The target is a universal stress protein from Janibacter, or possibly one domain of it.

Target sequence: MAVEPIIVGIDGSADSVRALTWAAEYARLVDAPLVGLVAWQLEPVYGYMAMTNWETAESVEGEAREMLAETIRTTLGEDAQIEHRSVRGHPAQVLVEASHDAQLVVVGSRGHGGFTGMLLGSVSQHVVTHARCAVTVMPHEDQHKK

Starting binder, a 71-residue minibinder: SDDDEYPGITVVAKNPKLRKFLIDKGFVFSKKVKKEIKEFIATMPPEEREELEEDAEFVFRIAEAAKLLLQ

Modelled complex:
């Protein structure tokens, strides 16, 4: 019987790449399956953009899956043995739901919206608070030295 | 010297009581936090301790792996 997987949240940010790197090494160390997970959702559009923007769920998910695959390839190499998972929804909620069936969720400390001096972004803080499994948050490079 | 041994990693446990305890400690794992976890578990009813100890050992293993893999 295979052990429950380690799930790493990937949004293309530098912090998520560091999270993926660590998660892959840890998964190898403990001989656990690794899942790279991207959350995606349709963005609201307004005004003239609403009349000209024909994004579909299939198109948006396709872009997310391409980003996921490229992040895994560039971080871990062409032959990385990692499950690719794309899930529709807000990243924080998607990761919390995924934690129900995982032994560990790994996230970066910040996503694309972090600021200097911020310890945790809103997604990682929500996951830490609400997950149904253990959570590891990778440190931001400058959070400790200064 | 807590900061010298662990690389600023945040680790929280599966069990809600232990997770809340860890969150209240400010998210960053340290040698001091490890000691405080053990003390916290000792204050709990005996029937709860085994599950809490198992969760704590999982957290400790992750923290040790972080020391090894991030250095």
């Amino acid at each position: 019987m295979a052990v429950e997987p380690i799930i790493v949240g990937i949004d293309g940010s530098a912090d998520s790449v560091r999270a993926l790197t660590w998660a892959a090494e840890y998964a190898r160390l403990v001989d656990a399956p690794l899942v790279g997970l991207v959350a995606w959702q349709l963005e609201p559009v307004y005004g003239y953009m609403a009349m000209t923007n024909w994004e579909t769920a299939e198109s948006v998910e396709g872009e997310a899956r391409e980003m996921l695959a490229e992040t895994i390839r560039t971080t871990l190499g062409e032959d990385a043995q990692i499950e690719h998972r794309s899930v529709r929804g807000h990243p924080a909620q998607v990761l919390v739901e995924a934690s129900h069936d995982a032994q560990l969720v790994v996230v970066g400390s910040r996503g694309h919206g972090g600021f200097t001096g911020m310890l945790l972004g809103s997604v990682s803080q929500h996951v830490v608070t609400h997950a149904r499994c253990a959570v590891t948050v990778m440190p931001h490079e400058d959070q400790h030295k200064k | 010297s807590d900061d010298d041994e662990y690389p600023g990693i945040t680790v929280v446990a599966k069990n809600p009581k232990l997770r809340k305890f860890l969150i209240d400690k400010g998210f960053v794992f340290s040698k001091k936090v490890k000691k405080e976890i053990k003390e916290f578990i000792a204050t709990m009813p005996p029937e709860e301790r085994e599950e809490l100890e198992e969760d704590a050992e999982f957290v400790f293993r992750i923290a040790e792996a972080a020391k090894l893999l991030l250095q």

The target's site includes a helical face (W22, E25, Y26, L29), strand residues (L104, V135 to M138), and a helix end with its adjoining loop (V128 to A134). All structures and binding effects here come from computation, not measurement. Each trial mutates the template, meaning the best design so far. Mutations are always in the binder.

## Trial 1: position 62

Q: Would I62->M be a step backward for this binder?

A: Yes, predicted binding worsens sharply. In the binder's third helix, I62 rests against target W22 and L104. Methionine keeps L104 and reaches Y26 and A134 but leaves W22, which binder A66 now meets. A flexible chain may fill this space less well than branched isoleucine.

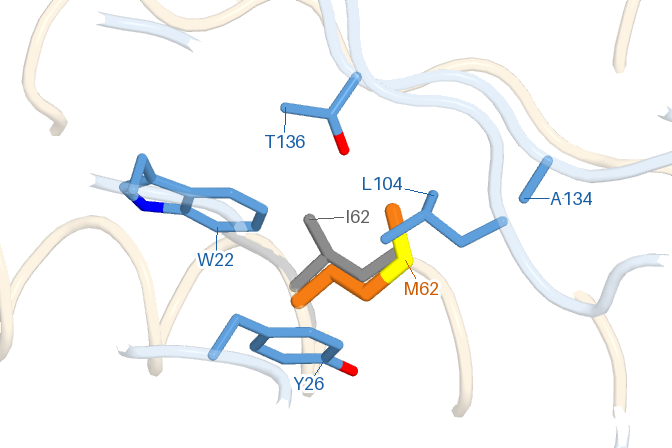
I62->M near target W22, Y26, L104 and A134, with the old side chain gray, the new one orange and target residues blue. Only one of the repeated predictions is pictured each time, with dashes for its possible hydrogen bonds; the text follows the consensus of the predictions, so the two can differ.

## Trial 2: position 19

Q: What does R19->W do to affinity for the target?

A: It greatly reduces predicted affinity. R19, in the binder's first helix, hydrogen-bonds to the backbone of target A131. The tryptophan variant cannot be placed reliably, perhaps because a rigid ring cannot reproduce arginine's long polar reach.

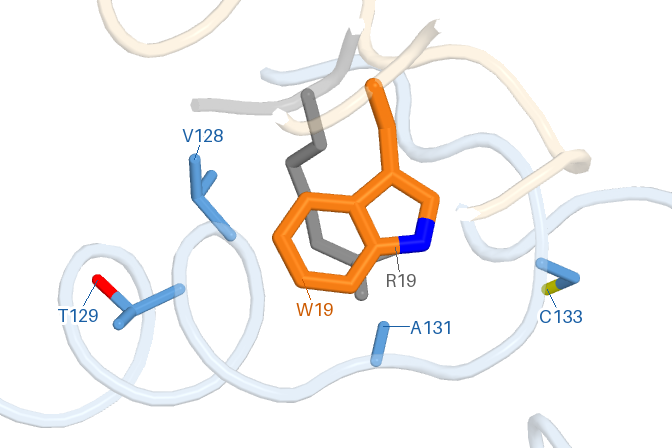
R19->W near target V128, T129, A131 and C133.

## Trial 3: positions 69 and 70

Q: Does L69->Q + L70->F raise binding?

A: It doesn't; predicted binding falls steeply. In the third helix, L69 covers target W22, E25 and Y26, while L70 meets W22 and M138. The variant's placement is uncertain. Added polarity, added bulk or both could be responsible.

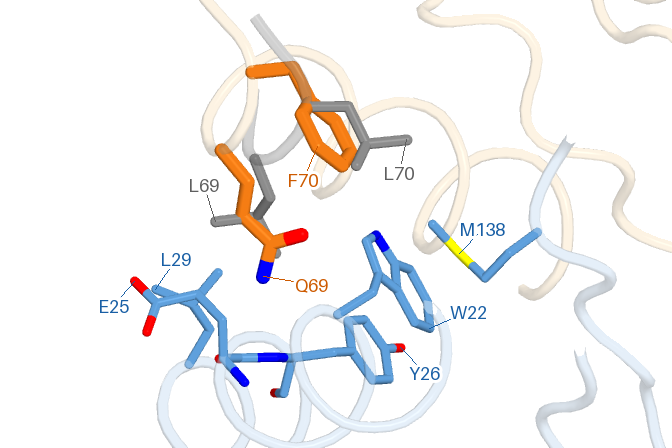
L69->Q + L70->F near target W22, E25, Y26, L29 and M138.

## Trial 4: position 11

Q: How should V11->Y rank against the template in binding?

A: Far below it, by prediction. V11, on the binder's strand, only grazes target V135 and T136. With tyrosine no dependable arrangement emerges, which suggests the ring is too large here.

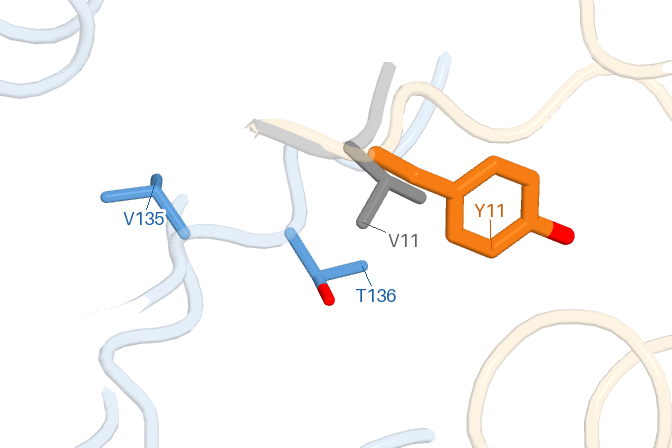
V11->Y beside target V135 and T136.

## Trial 5: positions 66 and 69

Q: Would A66->S + L69->I set the binder back?

A: No, it is a predicted step forward, and becomes the template. In the third helix, A66 only brushes target W22, whereas serine hydrogen-bonds to it. I69 keeps leucine's contacts with target W22, E25 and Y26 and adds L29. Binder I62 also gains target Y26, while binder F27 loses target L119. Either mutation could account for the gain.

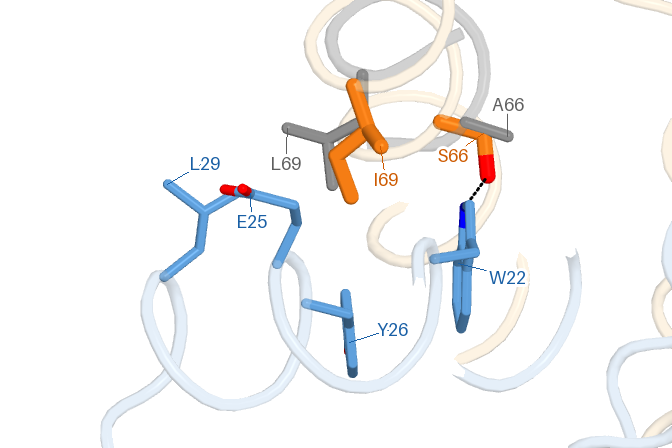
A66->S + L69->I near target W22, E25, Y26 and L29.

## Trial 6: position 23

Q: A basic question, but what does I23->Y do to affinity?

A: It reduces predicted affinity. I23, in the first helix, makes a hydrophobic contact with target V128. Tyrosine holds no lasting contact, so a compact aliphatic group seems to fit better.

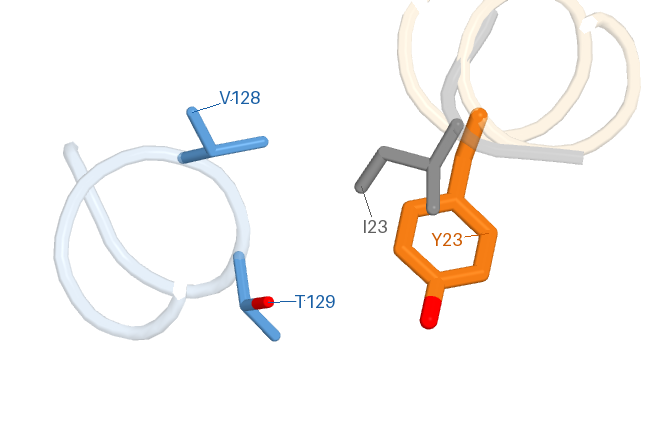
I23->Y near target V128 and T129.

## Trial 7: position 8

Q: Can you say whether G8->L raises binding?

A: It doesn't; computed binding is about flat, and the mutation is not kept. Binder loop residue G8 skims target P139. Leucine settles against that proline, but the contact apparently adds little.

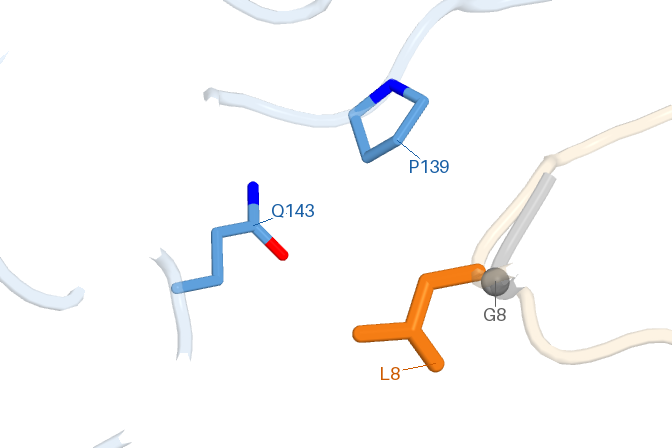
G8->L near target P139 and Q143.

## Trial 8: positions 8 and 23

Q: Where should G8->K + I23->N rank against the template?

A: Below it in predicted binding. Lysine, like glycine, hardly reaches target P139. Polar N23 gives up target V128, though binder I9 gains target M138. Losing V128 is a plausible cause, as with tyrosine, but this pair does not isolate it.

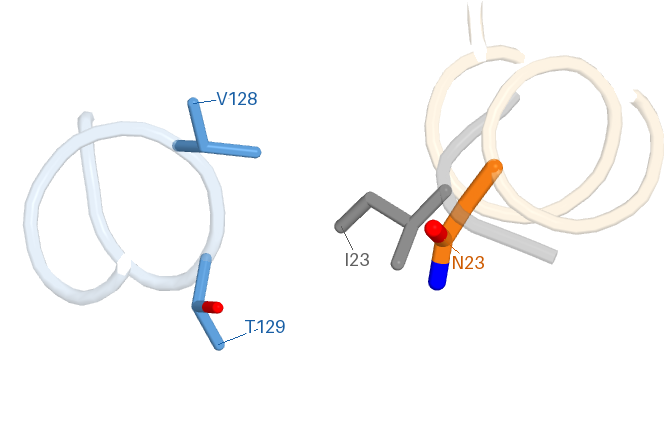
I23->N near target V128 and T129.

## Trial 9: position 7

Q: Would P7->G be a step backward?

A: No, predicted binding improves, and the mutation joins the template. Both residues make only glancing contact with target P139, so the contacts do not explain the gain. Glycine may let the loop before the binder's strand relax.

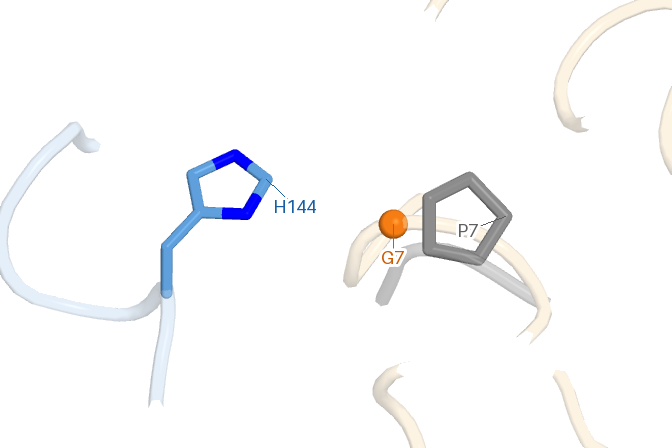
P7->G near target H144.

## Trial 10: position 12

Q: What happens to affinity with V12->R?

A: Predicted affinity drops a long way. On the binder's strand, V12 nestles against target V128 and V135 and makes a backbone hydrogen bond with V135. Arginine keeps these, contacts A131, and hydrogen-bonds to the backbones of V128, A131 and C133. However, binder I23 loses target V128. The new bonds probably cannot repay crowding a charge into a hydrophobic spot.

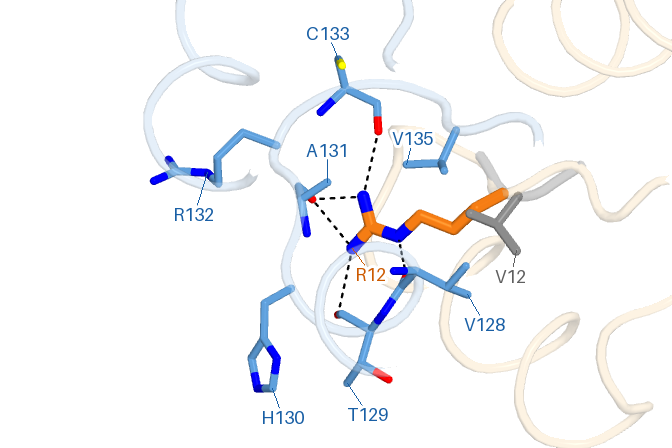
V12->R among target V128, A131, C133 and V135.

## Trial 11: positions 62 and 70

Q: Does I62->N + L70->V raise binding?

A: It doesn't; it lowers predicted binding greatly. In the template, I62 lies against target W22, Y26 and L104, and L70 against W22 and M138. The variant has no trustworthy placement. Both mutations remove hydrophobic surface around W22, but their effects cannot be separated.

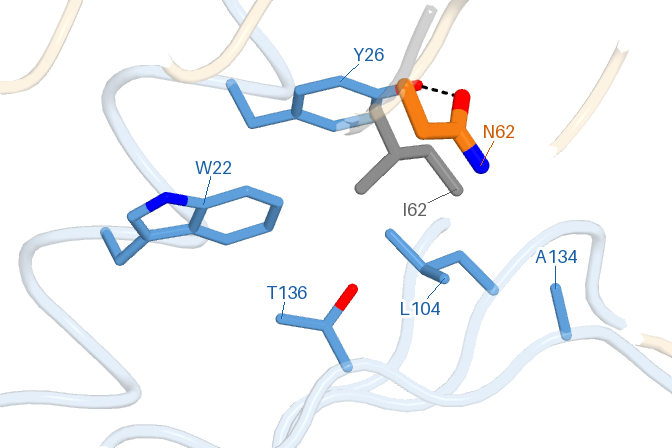
I62->N near target W22, Y26 and L104.

## Trial 12: positions 19 and 69

Q: How should R19->Q + I69->S rank against the template?

A: Far below it in modelled binding, with the binder's position unresolved. Glutamine is shorter than the arginine that bonds to target A131. Serine lacks the hydrophobic bulk that I69 lays across target W22, E25, Y26 and L29. Either change might suffice.

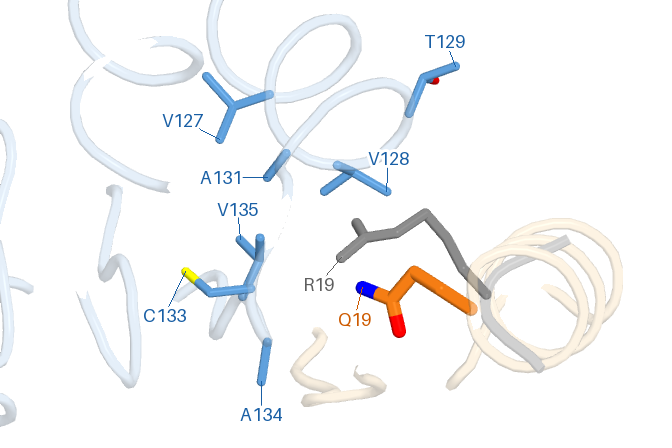
R19->Q, laid onto the template's pose, near target V128, A131 and C133.

## Trial 13: position 35

Q: Would K35->R cost the binder any ground?

A: No, the prediction is more like standing still, so the template stays. In the binder's second helix, neither residue keeps in touch with the target, and the positive charge is preserved.

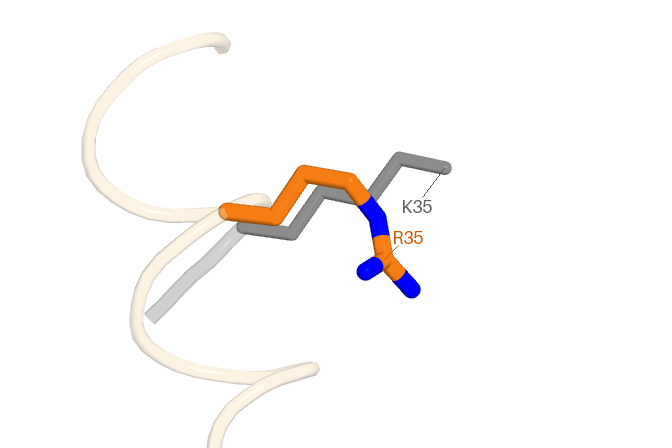
K35->R, with no target residue close enough to draw.

## Trial 14: positions 19 and 65

Q: What does R19->I + A65->F do to affinity?

A: It cuts predicted affinity severely, and the modelled complex is unreliable. Isoleucine's side chain cannot hydrogen-bond to target A131. In the third helix, small A65 sits against target Y26, where phenylalanine may not fit. Neither mutation is tested alone.

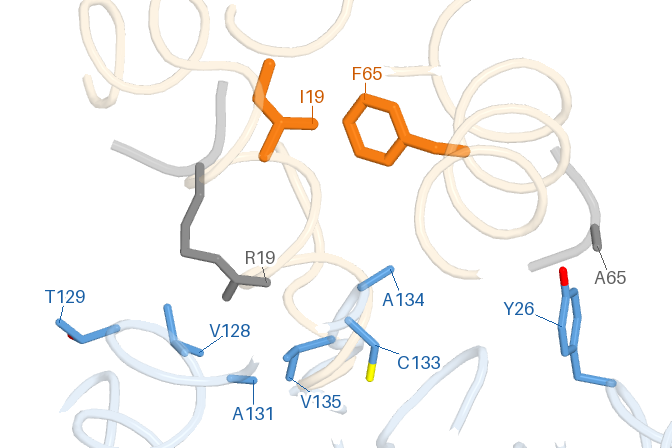
R19->I + A65->F, laid onto the template's pose, near target Y26, V128 and A131.

## Trial 15: position 13

Q: Can you say whether A13->Q raises binding?

A: It doesn't; predicted binding declines. Just after the binder's strand, A13 lightly touches target C133 and A134. Glutamine presses against A134, while binder K14 gains target R132 and binder R19 gains target T129. These added contacts leave the decline unexplained.

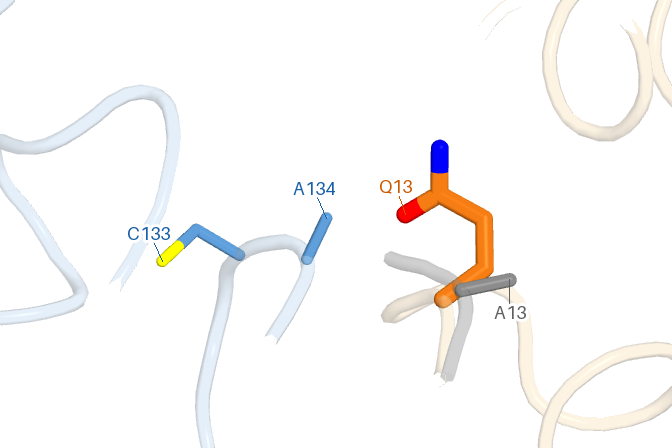
A13->Q beside target C133 and A134.

## Trial 16: position 26

Q: Where should G26->S rank against the template?

A: About level in predicted binding, so it is not adopted. Binder loop residue G26 has only a faint contact with target L119, and serine has no persistent one. That touch seems dispensable.

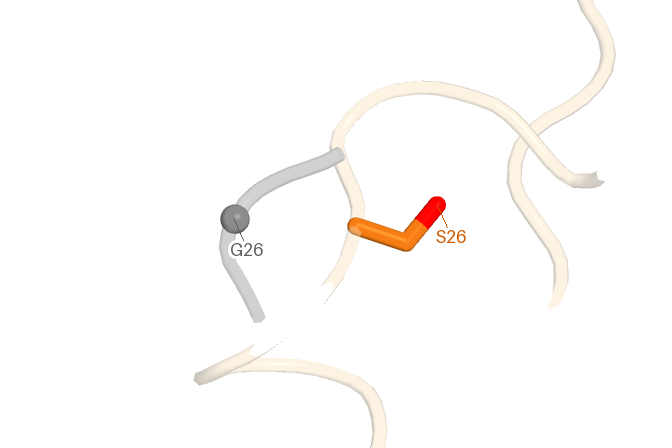
G26->S, with no target residue close enough to draw.

## Trial 17: position 11

Q: Would V11->I be a step backward?

A: No, it is a step forward in predicted binding, and is kept. Where valine grazes target V135 and T136, isoleucine sits firmly against T136, although binder I62 loses target L104. An extra methylene seems to fill space too tight for tyrosine, while keeping a branched shape that suits strands.

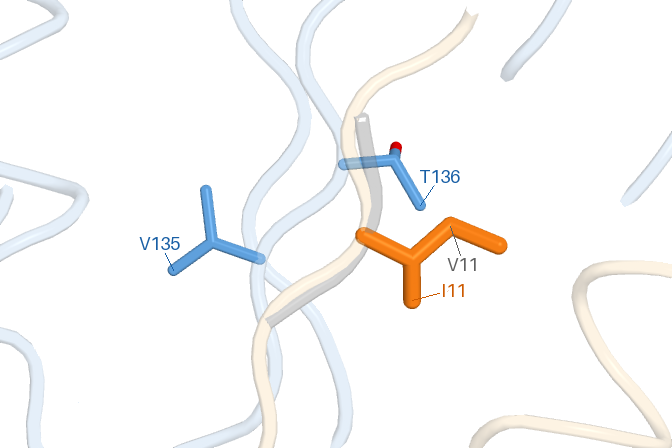
V11->I beside target V135 and T136.

## The best design

The best design carries P7->G + V11->I + A66->S + L69->I. Its predicted binding is far better than the starting binder's, and its interface is modelled with confidence.

Final sequence: SDDDEYGGITIVAKNPKLRKFLIDKGFVFSKKVKKEIKEFIATMPPEEREELEEDAEFVFRIAEASKLILQ

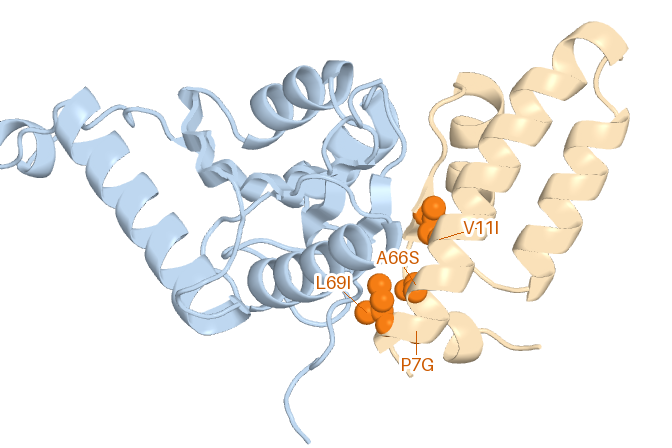
The final complex, with the target pale blue, the binder pale orange and side chains that differ from the start as orange spheres.

## What this target wants from a binder

The predictions favor a binder strand paired with the target's, with backbone hydrogen bonds from binder T10 and V12 to target V137 and V135. They prefer branched hydrophobic side chains there: isoleucine at 11 and valine at 12.

Nearby, they favor binder R19 reaching the backbone of target A131, and binder I23 against target V128. Binder F27 also covers V128, though it is never varied.

Against the target's W22 and Y26 face, they favor a largely aliphatic helix surface of binder I62, A65, I69 and L70, with a small hydrogen-bonding serine at 66. The evidence for 65, 66, 69 and 70 comes only from paired mutations. Away from this core, glycine is preferred to proline at binder position 7, while single substitutions at 8, 26 and 35 change little.

The predictions argue against large rings at binder positions 11, 19 and 23, arginine at 12, glutamine at 13 and methionine at 62. Variants that make 62 or 69 polar also fare poorly, always alongside another mutation. Extra contacts alone do not ensure better predicted binding.